Reading an interface one replacement at a time: a minibinder on a DUF2750 protein

The target is a DUF2750 domain-containing protein from Gammaproteobacteria, and the binder is a 70-residue minibinder.

Target sequence: MDMTDFSSLDPAMQGFLQEAVENGTVYALQDDEGWALTESTEDPDVMVLPLWSSVEGADAAATGEWSIYSSTAIALDELLEDWLPGLQQDGLRVGVNWDAALDGVELPPLELQADLEAVIVAADESGLWDDDDESDGASP

Starting binder sequence: MSEKEMLKMRAKMVVLYFYEEREMRKEYYKENKEYMTEEEKKEFDEMMEDFYKEFLFNVRSLRKKIKEAQ

The two are predicted to dock like this:
Amino acid sequence: MDMTDFSSLDPAMQGFLQEAVENGTVYALQDDEGWALTESTEDPDVMVLPLWSSVEGADAAATGEWSIYSSTAIALDELLEDWLPGLQQDGLRVGVNWDAALDGVELPPLELQADLEAVIVAADESGLWDDDDESDGASP
Amino acid sequence: MSEKEMLKMRAKMVVLYFYEEREMRKEYYKENKEYMTEEEKKEFDEMMEDFYKEFLFNVRSLRKKIKEAQ
Repeated sequence: MDMTDFSSLDPAMQGFLQEAVENGTVYALQDDEGWALTESTEDPDVMVLPLWSSVEGADAAATGEWSIYSSTAIALDELLEDWLPGLQQDGLRVGVNWDAALDGVELPPLELQADLEAVIVAADESGLWDDDDESDGASP
Repeated sequence: MSEKEMLKMRAKMVVLYFYEEREMRKEYYKENKEYMTEEEKKEFDEMMEDFYKEFLFNVRSLRKKIKEAQ
């Protein structure tokens, strides 16, 4: 199974996972007072922190009432080590590559963390495995 | 096979198991959720949380060992 074999996932989620790991960065929206949050569509007592894998995606969502926010980069290592565990502990959910109408997938931070770590392992193996000497006869 | 290569192989198997098991569990939920009680849905959510926690523990341990291996 390769990274594209998670094709049962929403296309925006697939793009998020691939780009976040490729670039080592995700984006959230913030202003002078804090991070942009909105209520979960599943439970109004739960807040959601939307994340984007590109600055273009985050900027596209910063419209209307959200035009006061600016995109802010979060290093992938910080996301995995600090943000997602903290958000899980605090009972928040995350949103992934939402569109300009703020429609898209939301999920528990622990699930996103697991998905990101799986992609990281697969990417490291694919690159390192292809370059390791087990297949040295196939190198140019 | 070097220690590093053996650890990478094991990490690949852990990830493949993760993808297969997650898809199977999510498909089960999709097919059955309209027939589940709220208690059953809560139990499913807790099972998935445990599944993710176990995966994260395993893969992070392997990544640390791979980083340290020669």

Every structure here is modelled, and every verdict on binding comes from a computed estimate of the interface; nothing has been measured.

Q: The starting design is the first incumbent, the design each mutant has to beat. Arg63, in the binder's second helix, forms a salt bridge with the target's Glu117 and packs against its Val121. True or false: Arg63Tyr strengthens predicted binding to the target.

A: False; predicted binding is essentially unchanged, and the incumbent stays. Tyr63 gives up the salt bridge but keeps Val121 and adds the target's Trp129, while the binder's Leu16 picks up Met3. The new aromatic contact may roughly offset the lost charge pair.

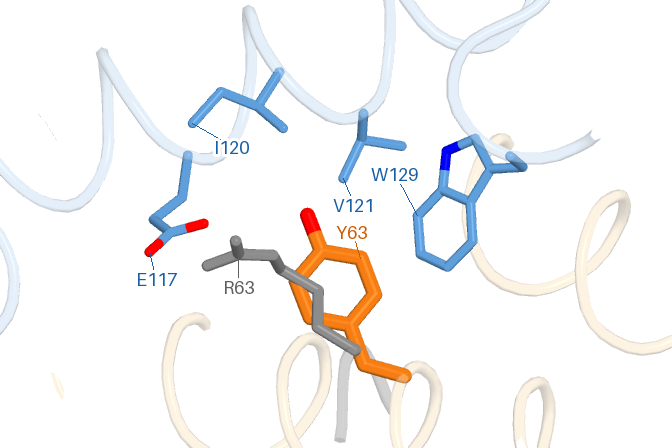
Close-up of Arg63Tyr, with the old side chain in gray, the new one in orange and the target's Glu117, Ile120, Val121 and Trp129 in blue. Here and below, any dashes link polar atoms that lie close in one sampled model; only those that persist from model to model count as bonds in the text.

Q: This mutant carries two replacements, Glu21Arg in the first helix and Arg60Gln in the second. Glu21 has no steady contact with the target; Arg60 forms salt bridges with the target's Glu81 and Glu117. I only have budget for variants that are predicted to improve binding. Does the pair qualify?

A: It doesn't; predicted binding is flat, and the incumbent stays. Neither Arg21 nor Gln60 holds a steady contact, and the binder's Arg63 loses its packing on Val121. Gln60 is uncharged, so it cannot replace the salt bridges, yet the prediction shows no net cost. The contacts alone don't explain why.

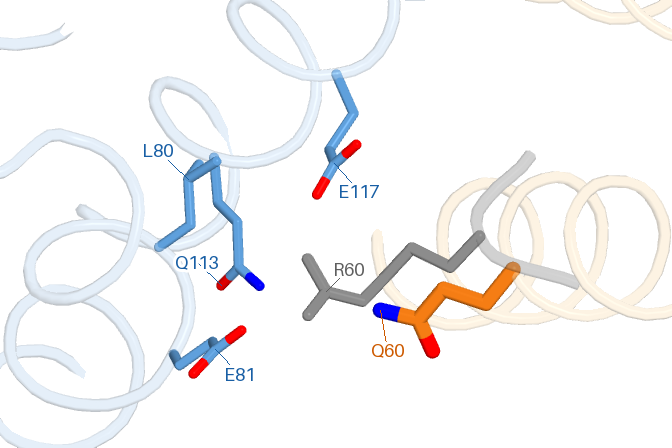
Close-up of Arg60Gln, with the target's Leu80, Glu81, Gln113 and Glu117.

Q: Glu23, in the first helix, only brushes the target's Ser8. Tyr52, in the second, packs against Leu110, Glu111 and Ala114 and hydrogen-bonds to Glu111. Verdict on Glu23Leu plus Tyr52Lys?

A: Detrimental, by prediction; the incumbent stays. Lys52 swaps the hydrogen bond for a salt bridge with Glu111 and still touches Leu110, but it loses Ala114. Leu23 finds no steady partner. The whole binder shifts, bringing Ala11 onto Val121 and Val59 onto Glu117. Lysine lacks tyrosine's aromatic ring, which may matter beside Leu110 and Ala114, though the two replacements can't be separated here.

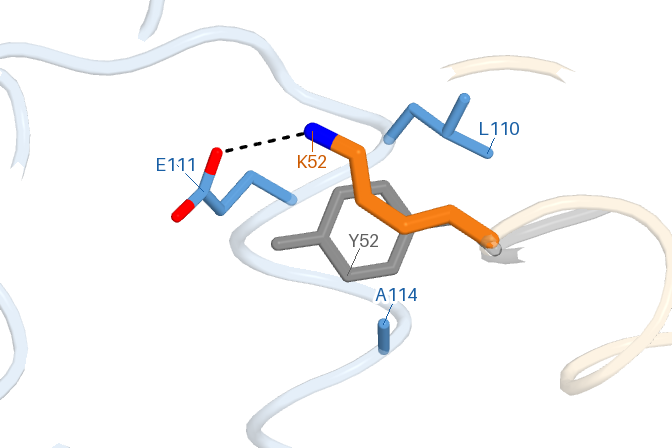
Close-up of Tyr52Lys, with the target's Leu110, Glu111 and Ala114.

Q: Val15, in the first helix, packs against the target's Ala118 and Val121. Val59, in the second, sits at the edge of contact with Glu117 and Val121. True or false: Val15Leu together with Val59Lys strengthens predicted binding.

A: False; predicted binding gets weaker, and the incumbent stays. Leu15 keeps Ala118 but trades Val121 for Ala122. Lys59 packs on Glu117 and Val121 and gains a salt bridge with Glu117, and Phe55 also reaches Glu117. Meanwhile Arg60 loses its salt bridges with Glu81 and Glu117, and Arg63 loses its own with Glu117. A third positive charge may simply be competing for the same acid.

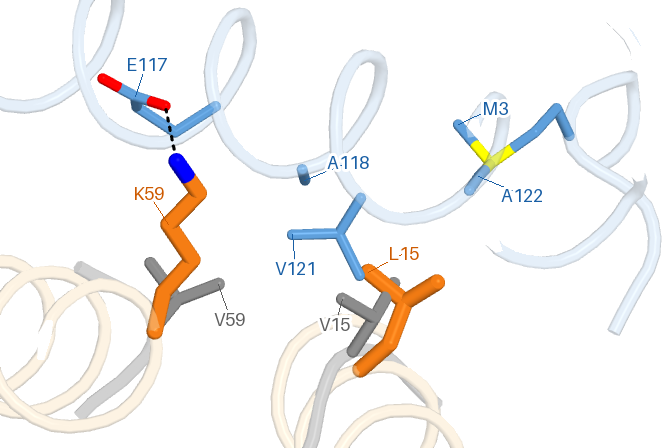
Close-up of Val15Leu and Val59Lys, with the target's Met3, Glu117, Ala118, Val121 and Ala122.

Q: Val15 is again in play, with its packing on Ala118 and Val121. Leu56, in the second helix, packs against the target's Leu110, Gln113, Ala114 and Glu117. I only have budget for variants that are predicted to improve binding. Does Val15Trp plus Leu56Trp qualify?

A: It doesn't; predicted binding drops sharply, and the incumbent stays. The model can't place this mutant on the target with confidence, so there are no new contacts to read. Tryptophan is much larger than valine or leucine, and two of them may be too bulky for this interface.

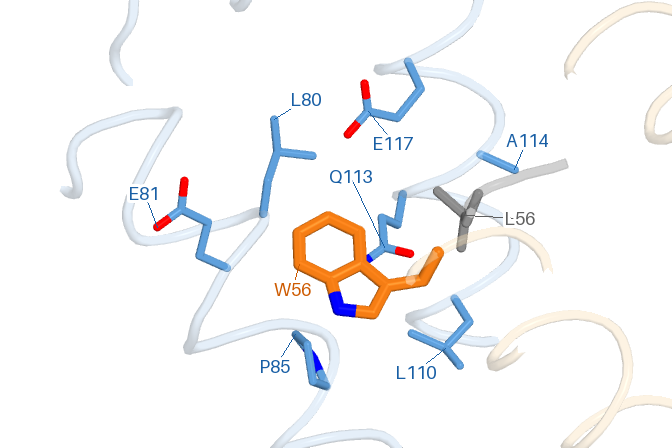
Close-up of Leu56Trp, with the target's Leu80, Glu81, Pro85, Leu110, Gln113, Ala114 and Glu117.

Q: Tyr19, in the first helix, packs against the target's Phe6 and Ala118. Glu49, in the second, lies at the margin near Gln88 and Leu110. Verdict on Tyr19Leu plus Glu49Asp?

A: Beneficial, by prediction; this mutant becomes the incumbent, so both replacements carry forward. Leu19 stays on Phe6 and exchanges Ala118 for Asp5, Asp49 settles against Leu110, and both Lys12 and Val15 now reach Met1. Leucine is a natural hydrophobic partner for Phe6, but the pair was tried together, so neither replacement can claim the gain.

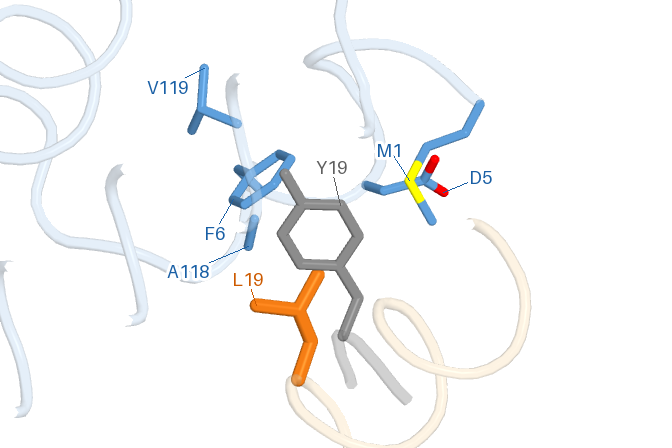
Close-up of Tyr19Leu, with the target's Met1, Asp5, Phe6, Ala118 and Val119.

Q: In the new incumbent, Arg22 in the first helix packs on the target's Glu111 and forms salt bridges with Glu111 and Asp115. True or false: Arg22Asn strengthens predicted binding.

A: True; predicted binding improves, and Asn22 carries forward. The shorter, uncharged Asn22 hydrogen-bonds to Glu111, and neighbouring Lys26 now packs on that same acid. With Lys26 already supplying a positive charge to Glu111, a second one may be dispensable.

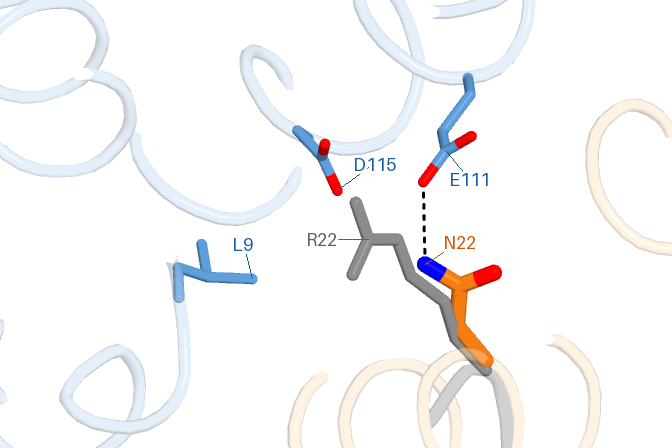
Close-up of Arg22Asn, with the target's Leu9, Glu111 and Asp115.

Q: Arg60, in the second helix, still bridges the target's Glu81 and Glu117, and it packs on Glu117 too. I only have budget for variants that are predicted to improve binding. Does Arg60His qualify?

A: It doesn't; predicted binding is flat, and the incumbent stays. His60 makes no steady contact. Histidine is shorter than arginine and often uncharged, which may be why the salt bridges go, but, as with glutamine here, their loss carries no clear predicted penalty.

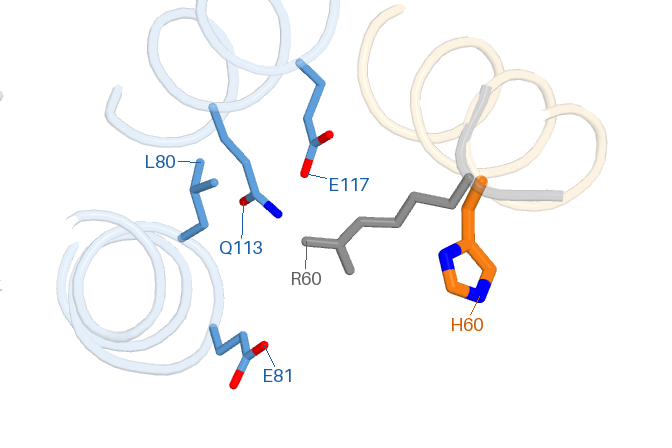
Close-up of Arg60His, with the target's Leu80, Glu81, Gln113 and Glu117.

Q: Two neighbours in the second helix change at once. Tyr52 packs on the target's Leu110 and Glu111 and hydrogen-bonds to Glu111; Lys53 packs on Leu110. Verdict on Tyr52Ile plus Lys53Ala?

A: Strongly detrimental, by prediction; the incumbent stays. Ile52 still touches Leu110 and Glu111 but can't make a side-chain hydrogen bond, and the small Ala53 reaches nothing steadily. Phe18 loses Ala118, Leu19 loses Asp5 and Asp49 loses Leu110. New contacts from Ala11 to Val121, Glu23 to Ser8 and Val59 to Glu117 don't make up for it. Losing tyrosine's polar group is a plausible part of the cost, shared with Lys53Ala in unknown proportion.

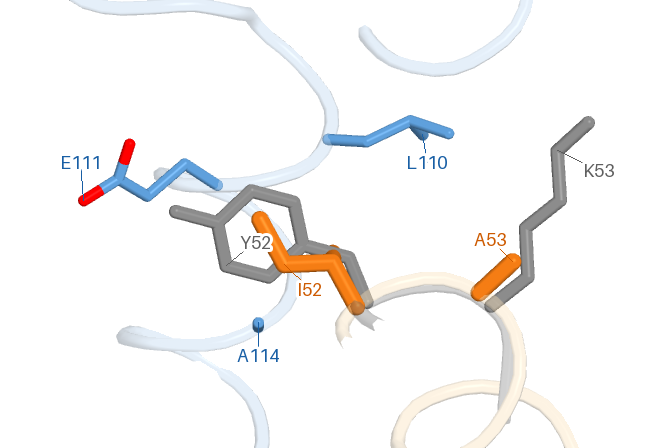
Close-up of Tyr52Ile and Lys53Ala, with the target's Leu110, Glu111 and Ala114.

Q: Lys26, in the first helix, packs on the target's Glu111 and forms a salt bridge with it. True or false: Lys26Tyr strengthens predicted binding.

A: False; predicted binding gets weaker, and the incumbent stays. Tyr26 still packs on Glu111 and adds a hydrogen bond, but it has no positive charge to offer, and Leu56 loses Leu110. The acid likely prefers the charged partner, especially now that Arg22 is gone.

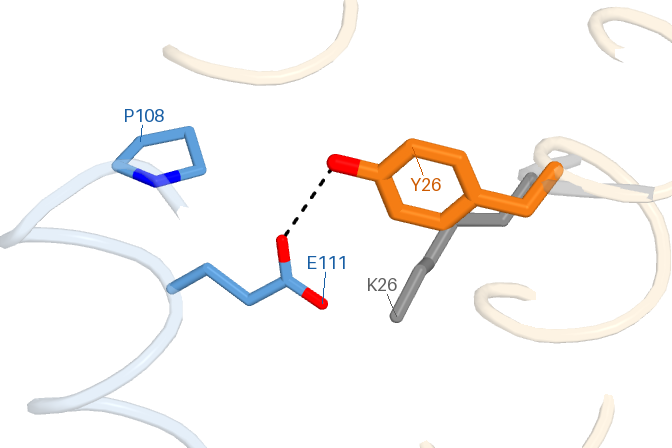
Close-up of Lys26Tyr, with the target's Pro108 and Glu111.

Q: Leu19, in the first helix, packs on the target's Asp5 and Phe6. Leu56, in the second, covers Leu110, Gln113, Ala114 and Glu117. I only have budget for variants that are predicted to improve binding. Does Leu19Gln plus Leu56Glu qualify?

A: It doesn't; predicted binding falls sharply, and the incumbent stays. Gln19 merely grazes Phe6 and Ala118. Glu56 keeps only Gln113 and places its negative charge near the target's Glu117. The binder shifts, and Leu16 loses Asp5, Phe18 loses Ala118 and Asp49 loses Leu110. Repulsion between like charges probably contributes, though the polar Gln19 may share the blame.

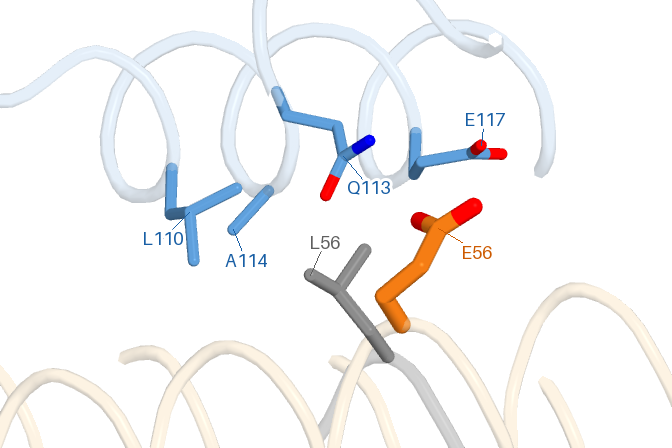
Close-up of Leu56Glu, with the target's Leu110, Gln113, Ala114 and Glu117.

Q: Lys12, in the first helix, packs on the target's Met1 and Glu125. Leu56 has the same four partners as before. Verdict on Lys12Asn plus Leu56Thr?

A: Beneficial, by prediction; this mutant becomes the incumbent, and both replacements carry forward. Asn12 keeps Met1 but drops Glu125, and Thr56 keeps only Gln113. Asp49 gains a hydrogen bond to Gln88, while Phe18 loses Ala118 and Arg63 loses its salt bridge with Glu117. More contacts disappear than appear, so the contacts don't explain the gain, and the pair can't be split.

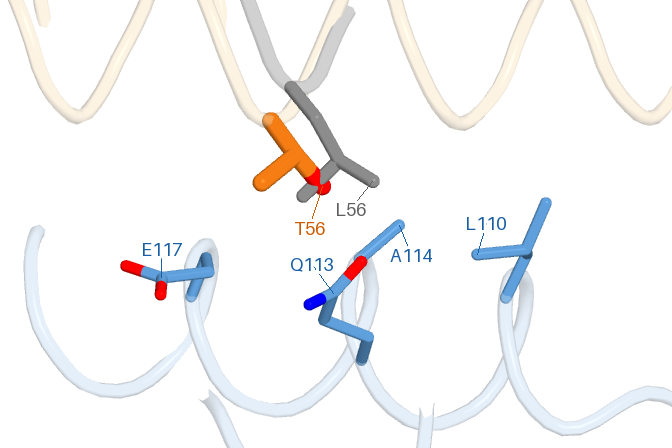
Close-up of Leu56Thr, with the target's Leu110, Gln113, Ala114 and Glu117.

Q: In this incumbent, Arg63 in the second helix packs on the target's Ile120 and Val121 and forms a salt bridge with Asp124. True or false: Arg63Phe strengthens predicted binding.

A: False; predicted binding gets weaker, and the incumbent stays. Phe63 packs on all three residues but can't pair with Asp124's charge, which is the likely cost. Tyrosine at this position was neutral in the starting design, so the size of that cost may depend on the surrounding residues.

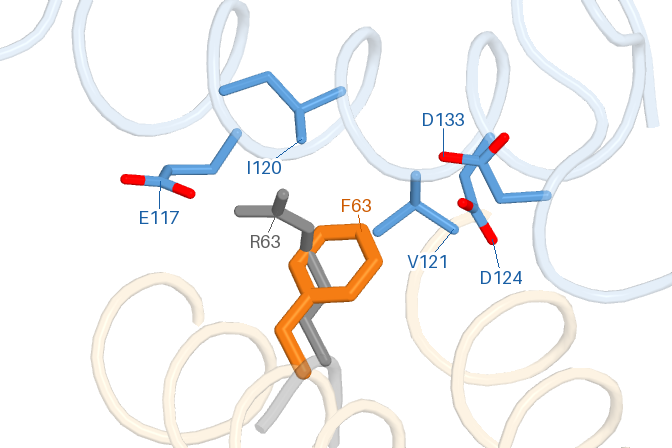
Close-up of Arg63Phe, with the target's Glu117, Ile120, Val121, Asp124 and Asp133.

Q: Arg60 bridges the target's Glu81 and Glu117 and packs on Glu117; Arg63, one turn along, has the contacts just described. I only have budget for variants that are predicted to improve binding. Does Arg60Glu plus Arg63Lys qualify?

A: It doesn't; predicted binding goes down, and the incumbent stays. Glu60 sits near Glu117 with the same charge, a likely source of repulsion. Lys63 bridges Glu117 and packs on Trp129, giving up Ile120, Val121 and Asp124. Phe18 regains Ala118 and Ile66 reaches Trp129, but Asn22 loses its hydrogen bond to Glu111 and Val59 loses Val121.

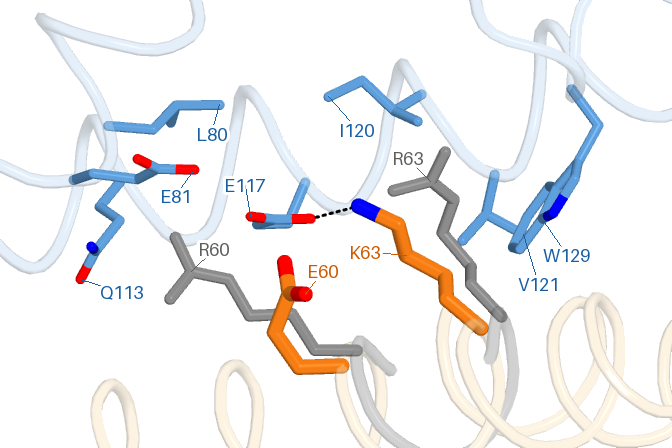
Close-up of Arg63Lys and Arg60Glu, with the target's Leu80, Glu81, Gln113, Glu117, Ile120, Val121 and Trp129.

Q: Ala11, in the first helix, just grazes the target's Val121. Phe55, in the second, packs on Ala114 and Ala118. Verdict on Ala11Asn plus Phe55Pro?

A: Strongly detrimental, by prediction; the incumbent stays. The model no longer places the binder confidently, so no new contacts can be read. Proline tends to disrupt helices and also removes the aromatic ring, which makes it the likelier culprit, though Ala11Asn isn't tested alone.

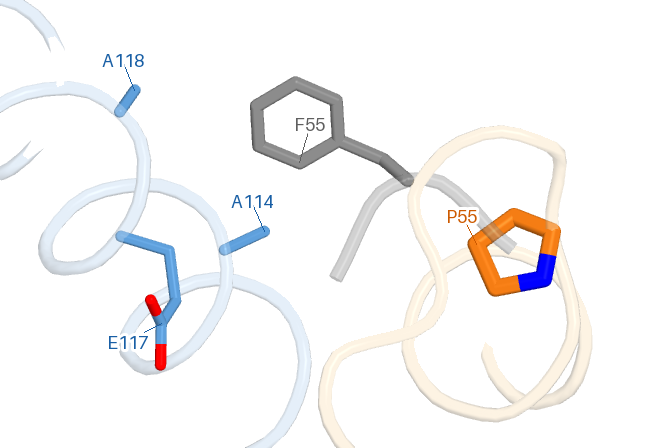
Close-up of Phe55Pro, with the variant laid onto the earlier design's pose and the target's Ala114, Glu117 and Ala118 shown.

Q: Phe18, in the first helix, packs on the target's Ala114. True or false: Phe18Leu strengthens predicted binding.

A: False; predicted binding gets weaker, and the incumbent stays. Leu18 makes no steady contact, and Leu19 loses Asp5, while Val59 gains Glu117. Leucine is smaller than phenylalanine and probably fills less of the space beside the target's small alanine.

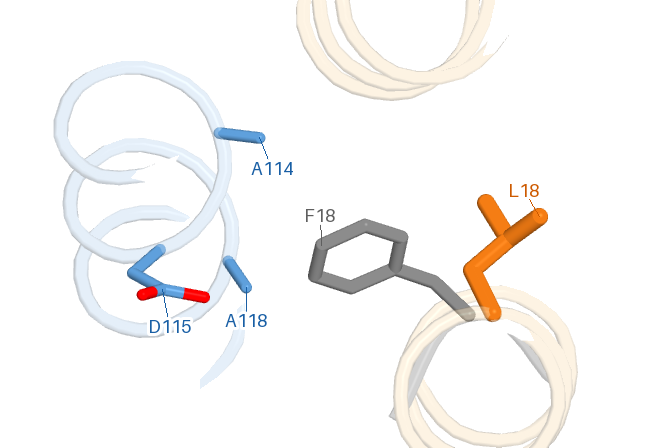
Close-up of Phe18Leu, with the target's Ala114, Asp115 and Ala118.

Q: Asn12, in the first helix, packs on the target's Met1, and Val59, in the second, packs on Val121. I only have budget for variants that are predicted to improve binding. Does Asn12Val plus Val59Trp qualify?

A: It doesn't; predicted binding falls sharply, and the incumbent stays. Yet Val12 touches Met1 and Glu125, and Trp59 packs on Glu117, Val121 and Trp129 and hydrogen-bonds to Glu117. Phe18 also regains Ala118. Against that, Asn22 loses its hydrogen bond to Glu111, Arg60 its packing on Glu117 and Arg63 its packing on Ile120. Tryptophan's bulk may disturb its neighbours, but the contacts don't fully account for so large a drop.

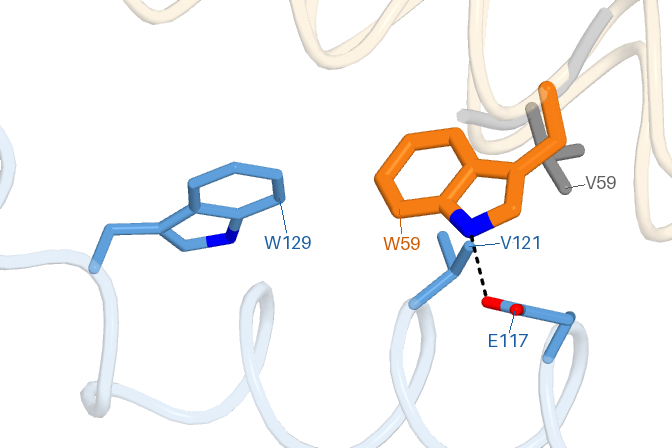
Close-up of Val59Trp, with the target's Glu117, Val121 and Trp129.

Q: Lys8, near the start of the first helix, packs on the target's Glu125. Verdict on Lys8Met?

A: Neutral, by prediction; the incumbent stays. Met8 packs on Asp124, Glu125 and Leu128. Its added hydrophobic contact may be balanced by the loss of a positive charge beside two acids.

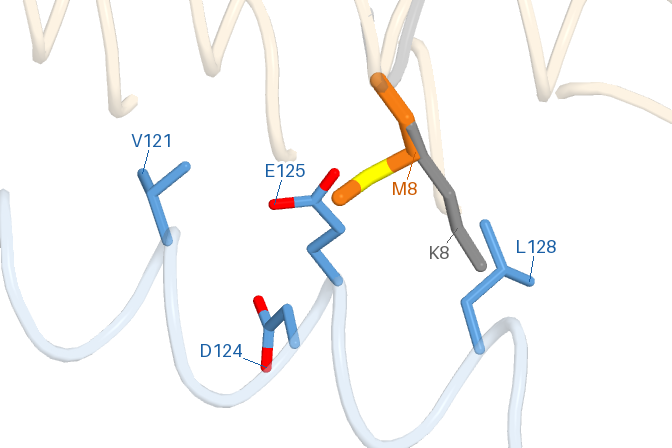
Close-up of Lys8Met, with the target's Val121, Asp124, Glu125 and Leu128.

The best design overall is therefore the incumbent that came from Lys12Asn plus Leu56Thr. It also carries Tyr19Leu, Arg22Asn and Glu49Asp, and its predicted binding is far better than the starting design's.

Best binder sequence: MSEKEMLKMRANMVVLYFLEENEMRKEYYKENKEYMTEEEKKEFDEMMDDFYKEFTFNVRSLRKKIKEAQ

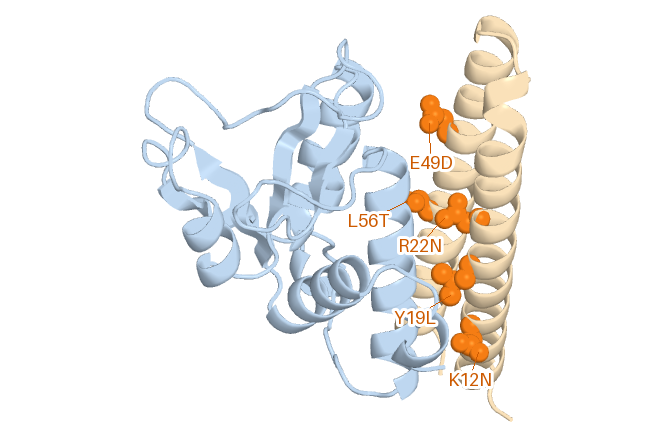
The whole final complex, with the target in pale blue, the binder in pale orange and the side chains that differ from the start as orange spheres.

What does this target want from a binder? The predictions favor two helices that combine hydrophobic contacts with a few well-placed polar ones. Phe18 has the clearest support as an aromatic position beside Ala114, since leucine alone weakens predicted binding. Phe55 packs on Ala114 and Ala118, and proline there belongs to a mutant that fails badly. Tyr52 is best left as tyrosine, touching Leu110 and Glu111; both mutants that change it do worse, though each has a second replacement. At position 19, leucine against Phe6 looks better than tyrosine or glutamine, again only in paired tests.

The target's acids need selective treatment. Lys26 is favored opposite Glu111, while Asn22 beside it beats arginine, and both results come from single replacements. Arg63 is worth keeping in the final setting. Arg60 is more negotiable: histidine is neutral alone and glutamine neutral in a pair, but glutamate appears in a weaker mutant. Lys8 and methionine look interchangeable.

What to avoid, then, is extra negative charge facing Glu117, and tryptophan at positions 15, 56 or 59, where every mutant carrying it falls sharply. Position 56 seems to accept a small threonine, and position 12 an asparagine, but those two arrived together, so their separate worth remains open. Contact counting is a poor guide here: some salt bridges vanish at no predicted cost, and one mutant with rich new contacts does far worse.